# Side-chain swaps in a minibinder against a Bifidobacterium acyltransferase

The target is an acyltransferase from Bifidobacterium.

Target sequence: MMVGDSVTSGTSDFIRETFPNGYIDGKPNRQMPEAEGIYRTDVAAGHQGSVVIFGLGTNGIIENEQEVQKLIDTTGGKPTFFVTIRMPYPWQETNNNKMLRAAAAKNPNVGIIDWHGYSEGHSEYFGEDGIHPGITGAEAYATMLRQAICGR

Starting minibinder sequence: LPKEDIKIVKQKYFFANGIRVLRLNTNDGSVYELRYPEEIKKIYVFVFSPDRSHPKVYEFPANIKNAKQFIKKALELWKKAVQLQ

Predicted structure:
Amino acid sequence: MMVGDSVTSGTSDFIRETFPNGYIDGKPNRQMPEAEGIYRTDVAAGHQGSVVIFGLGTNGIIENEQEVQKLIDTTGGKPTFFVTIRMPYPWQETNNNKMLRAAAAKNPNVGIIDWHGYSEGHSEYFGEDGIHPGITGAEAYATMLRQAICGR
Amino acid sequence: LPKEDIKIVKQKYFFANGIRVLRLNTNDGSVYELRYPEEIKKIYVFVFSPDRSHPKVYEFPANIKNAKQFIKKALELWKKAVQLQ
């Protein structure tokens, strides 16, 4: 199961090809504080899986680690992954990736999927805004997720 | 919706790692996030509209000393950003 923003929705066709039995809930403009309610709604509708992936942090500044920890607690100890962000504003990128990594490090059921590192040096992955993947970037994003979850 | 009818329905200020942030929800469903990374000396105005997948971003030079000064300037810039929509 994946919950995310426009990066998730924009890559979802390639993610579905990689994870045909997975549930993907991506929508533009989502920020971290909204994710708990979205997750609970998707779980109540029967979409929970063995692993949950959160693709958030592109749209808003994460205020503190507690915003991330609250979401981690909601997953109830399920294997949980946060995807790091890449965007052309380094102060947002640094703040938000720091918050994600710090929260993950404190929780043994939580890992990082490093889109920031995976996309380093690949301007061809992104459209004009430097944030949203094009076709090449969407294929790379889905491949990254497969490698992180499946090991292949 | 006429621009003079756009109003703030929710407002939150916070500070994170050298970034002052004012987040405004408006009655048309938009979110304005006004961000001042102190080291950059610019206020960024991110406008998330329900009609778009990508935010519009505006930049304004600024030299802000404290939270009160930031909030005052950010609200002035919000009014400008509304007119630019």

However plausible they look, all structures and binding effects here are computed predictions, not measurements.

## 1. Val57→His

What does Val57→His do in the binder's fifth strand?

Result: The mutant is a poorer predicted binder than the starting design, which remains the incumbent. Valine only grazes target Tyr89, whereas histidine hydrogen-bonds to it. Other contacts form too, but the binder loses Phe46's packing against target Trp91, Ser49's backbone bond to target Asn29 and His54's packing against target His132. These losses may outweigh the gains.

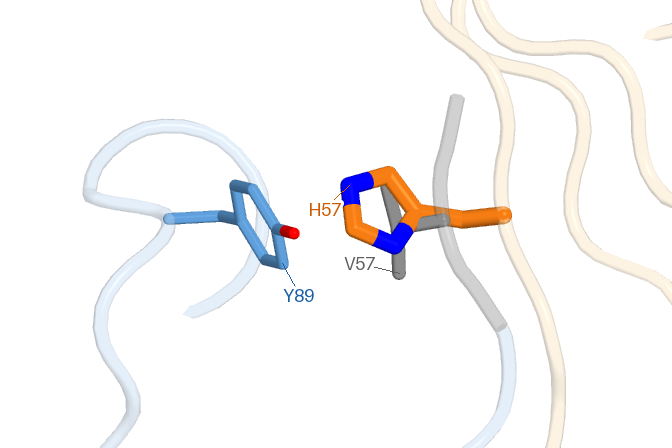
Val57→His beside target Tyr89, with the old side chain gray, the new one orange and the target's residues blue. These views use one predicted model apiece and draw its polar contacts as dashes; the text counts only contacts that most of the models share.

## 2. Ser49→Thr

How does the loop swap Ser49→Thr fare?

Result: Predicted affinity is about the same, and the incumbent stays. Both residues hydrogen-bond to target Asn29 through their own backbone, which probably explains why an extra methyl group matters little.

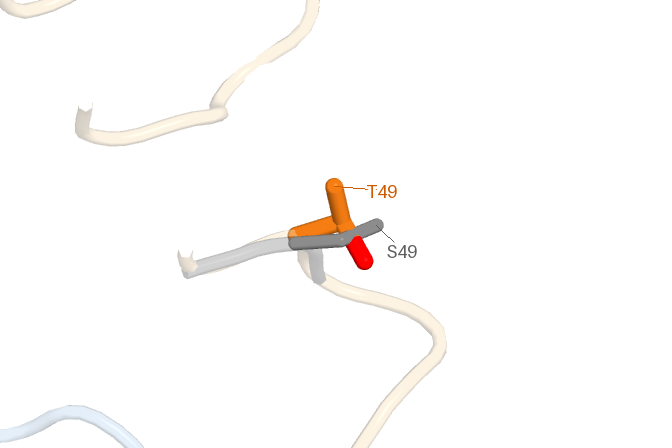
Ser49→Thr, with no target residue near enough to be drawn.

## 3. Tyr44→Val

What follows from Tyr44→Val in the fourth strand?

Result: The modelled interface deteriorates, so tyrosine is kept. Its ring lies against target Tyr89 and Trp91, while valine makes no lasting contact. Binder Arg35 and Phe46 also stop packing against that tryptophan, suggesting that this aromatic patch needs a large partner.

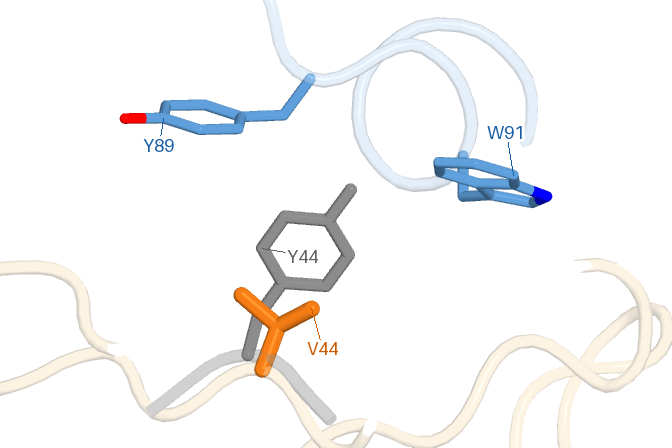
Tyr44→Val with target Tyr89 and Trp91.

## 4. Val21→Leu

What happens with Val21→Leu in the second strand?

Result: Predicted affinity is far lower, and the swap is dropped. Valine rests against target Ile61, but the mutant cannot be placed reliably on the target, so its contacts are unknown. The longer leucine may overfill a snug space.

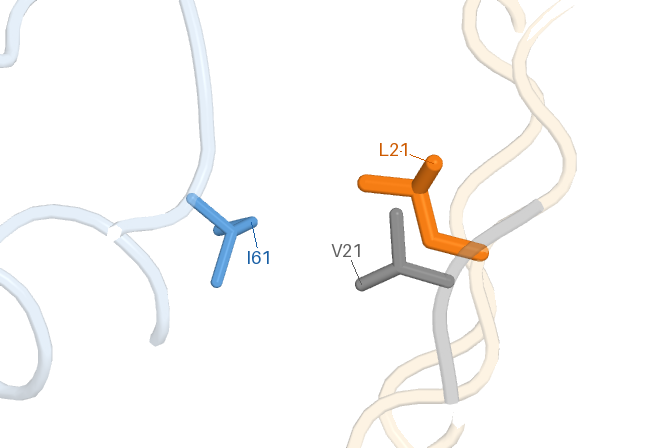
Val21→Leu next to target Ile61.

## 5. Phe48→Tyr

How does Phe48→Tyr in the fourth strand affect the design?

Result: The modelled interface improves, and this mutant becomes the incumbent. Tyrosine preserves the ring's packing against target Asn29 and Asn59 and adds a hydrogen bond to the latter's backbone. Binder Glu33 also gains a bond to target Gln31. The hydroxyl appears to satisfy a polar group in a target loop at no cost in packing.

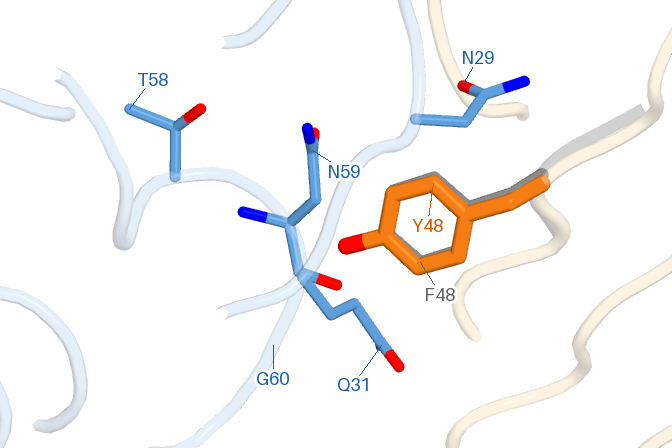
Phe48→Tyr among target Asn29, Gln31, Thr58, Asn59 and Gly60.

## 6. Ile40→Ala

What is the effect of the loop swap Ile40→Ala?

Result: This is a poorer predicted binder than the incumbent, so isoleucine stays. It brushes target Trp91, whereas alanine has no stable contact, and binder Arg35 loses its bond to the backbone of target Asn59. Even a peripheral side chain may help position its neighbors.

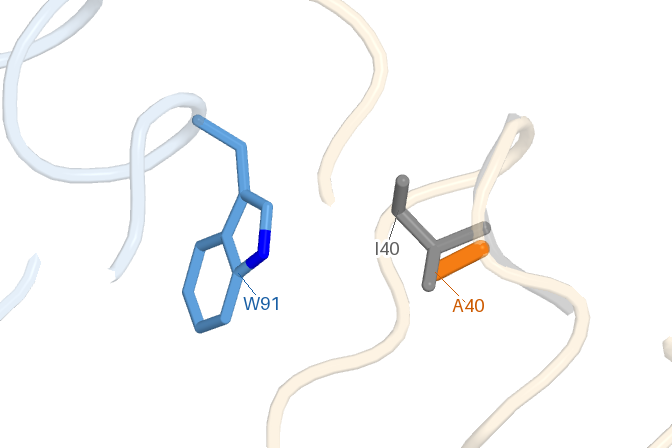
Ile40→Ala near target Trp91.

## 7. Phe14→Asn

Where does Phe14→Asn, in the first strand, leave the design?

Result: The modelled interface deteriorates sharply, and the incumbent stands. Phenylalanine covers target Ile61 and Glu63; asparagine hydrogen-bonds to the glutamate but leaves the isoleucine. Despite some gains elsewhere, binder Lys12 loses its salt bridge to target Glu63, and binder Val21 and Arg23 lose contacts with target Ile61. A polar amide seems a poor substitute for hydrophobic cover.

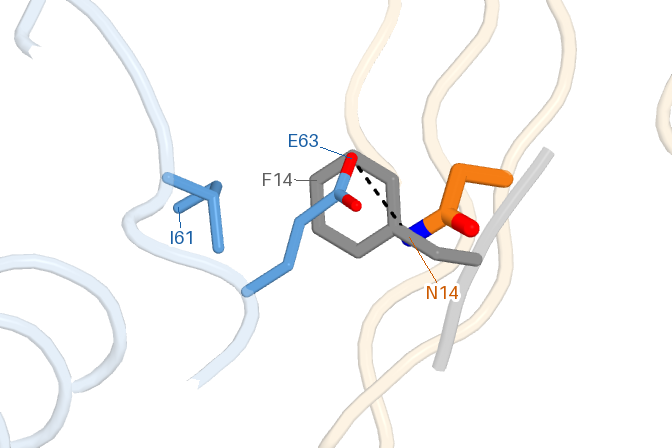
Phe14→Asn with target Ile61 and Glu63.

## 8. Arg35→Gln

What does Arg35→Gln do in the third strand?

Result: The mutant is a far better predicted binder and takes over as incumbent, carrying Tyr48 with it. Like arginine, glutamine touches target Ile61 and hydrogen-bonds to target Gln92. It gives up the bond to target Asn59's backbone and hydrogen-bonds to target Trp91 instead of packing against it.

Binder Ile19 now meets target Ile61, and binder Ile40 settles against target Trp91 as binder Phe46 leaves it. The bond from binder Tyr48 shifts to the backbone of target Gly60. A compact, neutral amide plausibly suits this partly hydrophobic site better than a long, charged side chain.

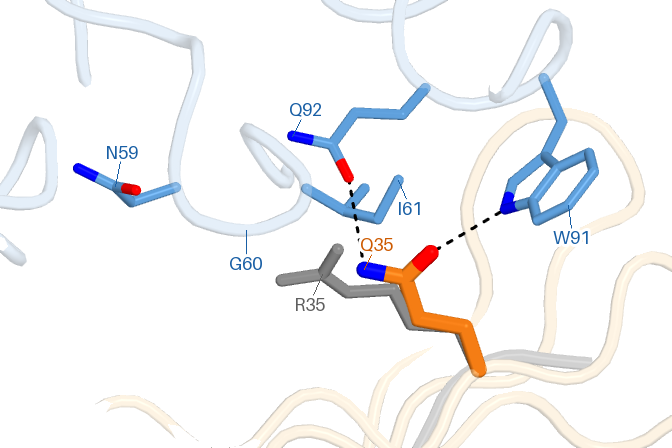
Arg35→Gln among target Asn59, Gly60, Ile61, Trp91 and Gln92.

## 9. Gln35→Val

How does Gln35→Val fare at the same position?

Result: Predicted affinity is lower, so glutamine is retained. Valine only skims target Trp91, and its side chain cannot hydrogen-bond to that residue or to target Gln92. Packing against target Ile61 is lost both here and at binder Ile19. The site seems to need reach as well as polarity.

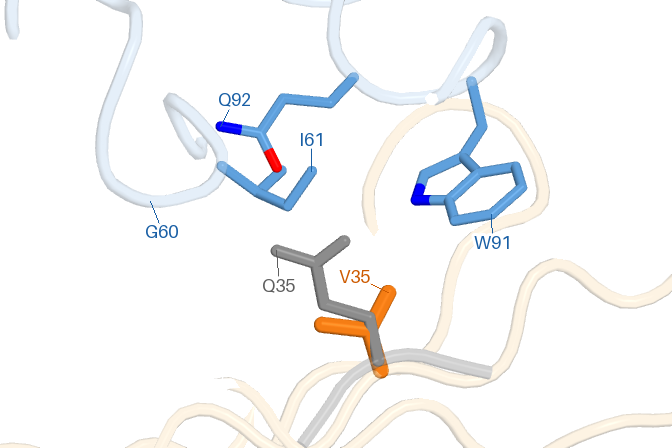
Gln35→Val with target Gly60, Ile61, Trp91 and Gln92.

## 10. Phe14→Ala

What comes of Phe14→Ala in the first strand?

Result: The swap gives a poorer predicted binder and is not kept. Alanine still touches target Glu63 but falls short of target Ile61. Binder Arg23 trades packing against target Gln31 for a salt bridge to the glutamate. As with asparagine, uncovering the isoleucine is the likely cost.

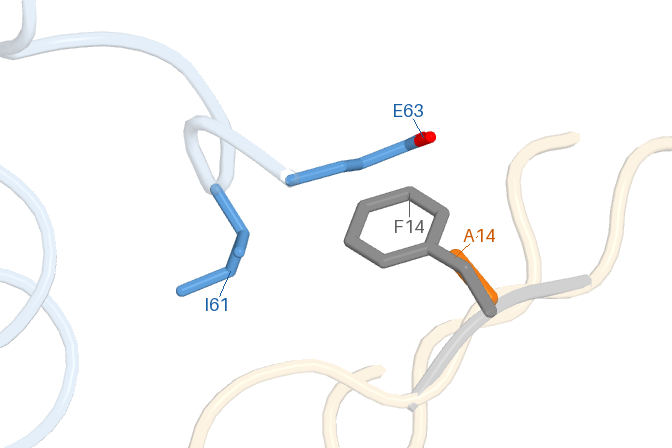
Phe14→Ala beside target Ile61 and Glu63.

## 11. Ser53→Glu

How does the design respond to the loop swap Ser53→Glu?

Result: The modelled interface holds level, and serine stays. Either residue rests against target Pro28, and the added charge finds no evident partner.

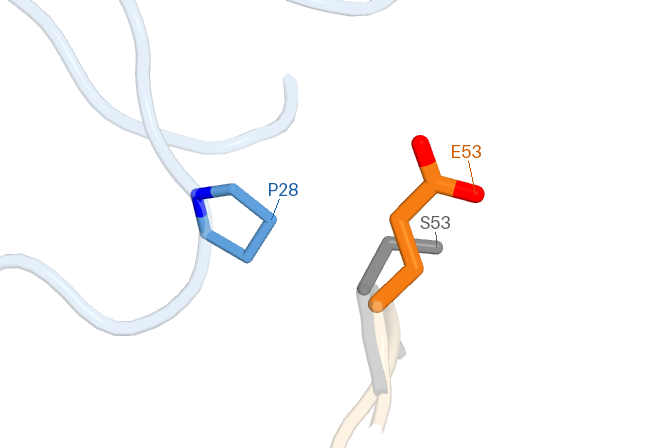
Ser53→Glu next to target Pro28.

## 12. Phe46→Gly

What happens with Phe46→Gly in the fourth strand?

Result: Predicted affinity is lower, leaving the incumbent in place. Removing the ring ends its contact with target Tyr89. Hydrogen bonds from binder Arg23 to target Gln31 and from binder Tyr48 to target Gly60 also disappear. Besides leaving a gap, flexible glycine may loosen the strand.

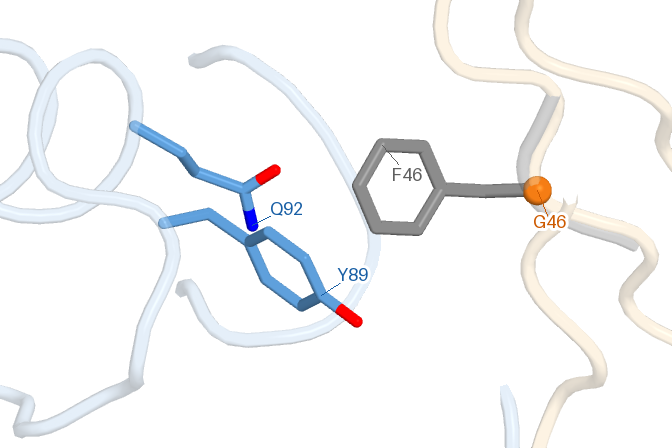
Phe46→Gly with target Tyr89 and Gln92.

## 13. Ser49→Thr

What does the loop swap Ser49→Thr do in a binder carrying Gln35 and Tyr48?

Result: Once again predicted affinity hardly moves, and serine is kept. The hydrogen bond to target Asn29 persists, as expected of a contact made by the binder's backbone.

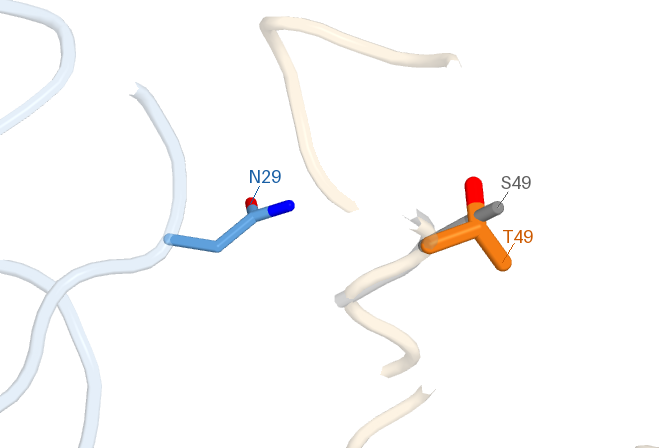
Ser49→Thr beside target Asn29.

## 14. Ala16→Val

What is the effect of Ala16→Val in the first strand?

Result: The mutant is a comparable predicted binder and does not displace the incumbent. Alanine lies at the fringe of target Ile61, Glu63 and Asn95. Valine also approaches target Ile62 and Met99, but all these contacts are glancing, apparently too light to matter.

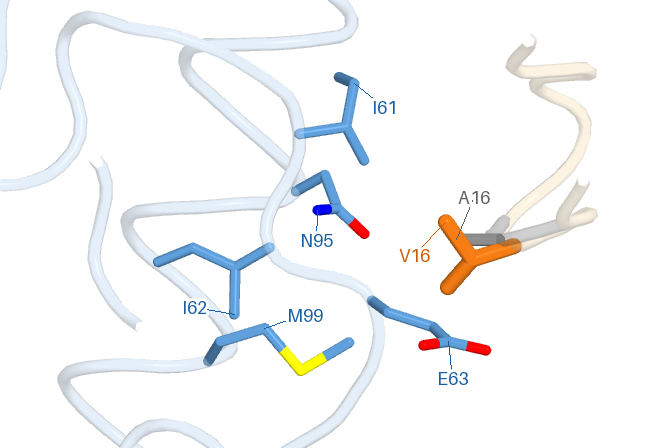
Ala16→Val among target Ile61, Ile62, Glu63, Asn95 and Met99.

## 15. His54→Thr

What follows from the loop swap His54→Thr?

Result: Predicted affinity is essentially unchanged, so histidine remains. It leans on target His132, whereas threonine packs against target Asp129 and hydrogen-bonds to it. One contact seems to compensate for the other.

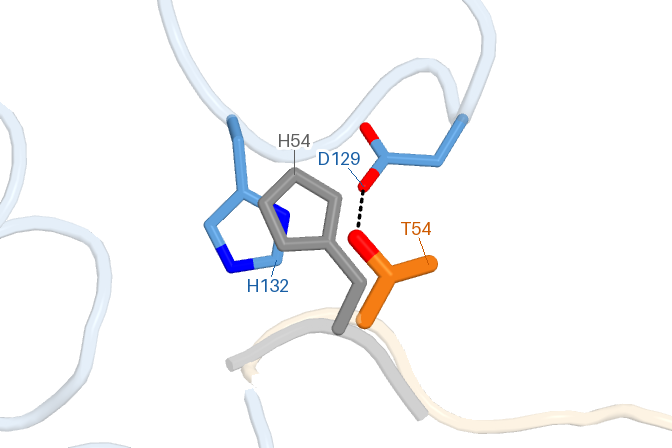
His54→Thr with target Asp129 and His132.

## 16. His54→Ser

How does His54→Ser fare in that loop?

Result: The modelled interface is about as good as before, and the incumbent stays. Serine likewise exchanges target His132 for packing and a hydrogen bond with target Asp129. A small hydroxyl suits the carboxylate but brings no evident net gain.

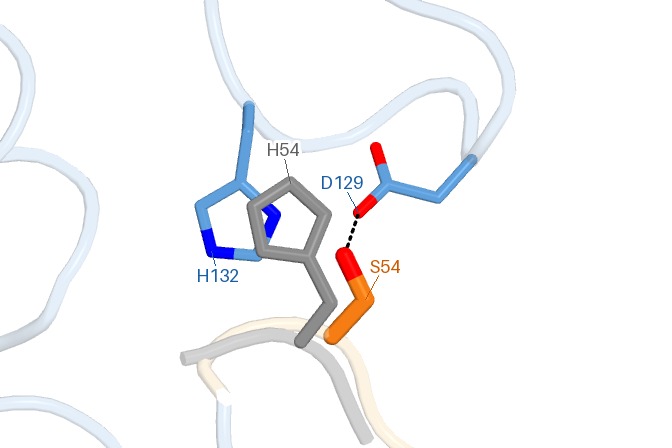
His54→Ser near target Asp129 and His132.

## 17. Gln35→Lys

What does Gln35→Lys do in the third strand?

Result: The modelled interface deteriorates, and glutamine is kept. Lysine packs against target Ile61 and Trp91 and bonds to target Gln92, but lacks the hydrogen bond to the tryptophan. Binder Phe46 regains contact with that ring, while binder Ile19, Arg23 and Ile40 lose packing. The resemblance to arginine suggests that long, positive side chains fit less well here.

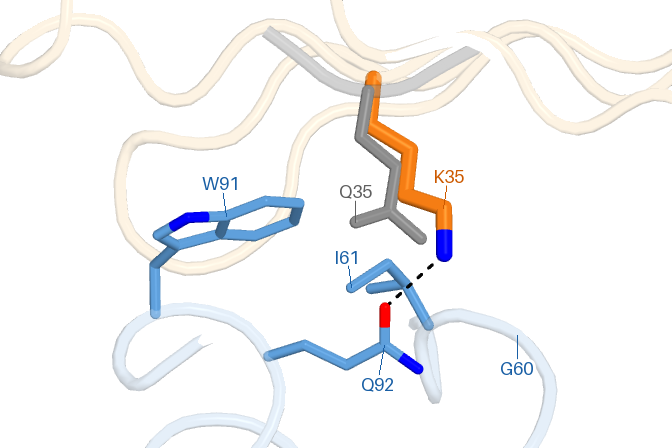
Gln35→Lys among target Gly60, Ile61, Trp91 and Gln92.

## The final design

The best design overall is mutant 8, which combines Phe48→Tyr with Arg35→Gln. It is a far better predicted binder than the start, and its interface is modelled with confidence.

Final sequence: LPKEDIKIVKQKYFFANGIRVLRLNTNDGSVYELQYPEEIKKIYVFVYSPDRSHPKVYEFPANIKNAKQFIKKALELWKKAVQLQ

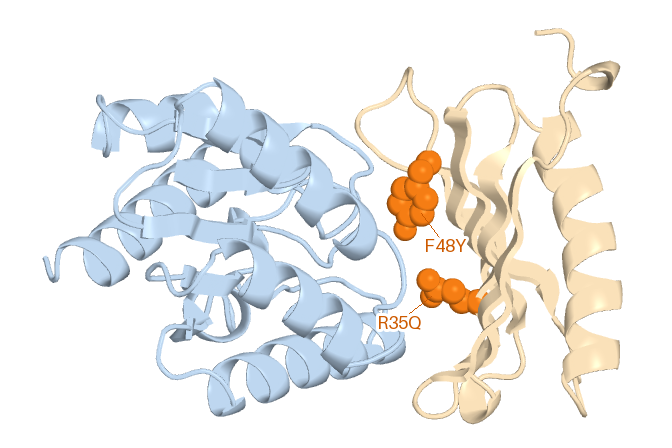
The whole final complex, target pale blue and binder pale orange, with the swapped side chains Gln35 and Tyr48 as orange spheres.

## What this target wants from a binder

The predictions favor hydrophobic cover for target Ile61, supplied by binder Phe14, Ile19 and the compact Val21. The target's Tyr89 and Trp91 call for bulky partners: the binder's aromatic Tyr44 and Phe46, supported by Ile40.

Between these patches, glutamine is the best residue tried at binder position 35, bonding to target Trp91 and Gln92. At binder position 48, tyrosine is favored, its hydroxyl reaching the target backbone. Binder Lys12, Asn17, Arg23 and Glu33 add polar contacts, though no swap tests them, and positions 16, 49, 53 and 54 tolerate the swaps tried.

The predictions argue against removing the binder's rings at 14, 44 or 46, shrinking 40 to alanine, or placing leucine at 21, histidine at 57, or valine or a positive charge at 35. A new hydrogen bond appears most useful when the surrounding packing largely survives.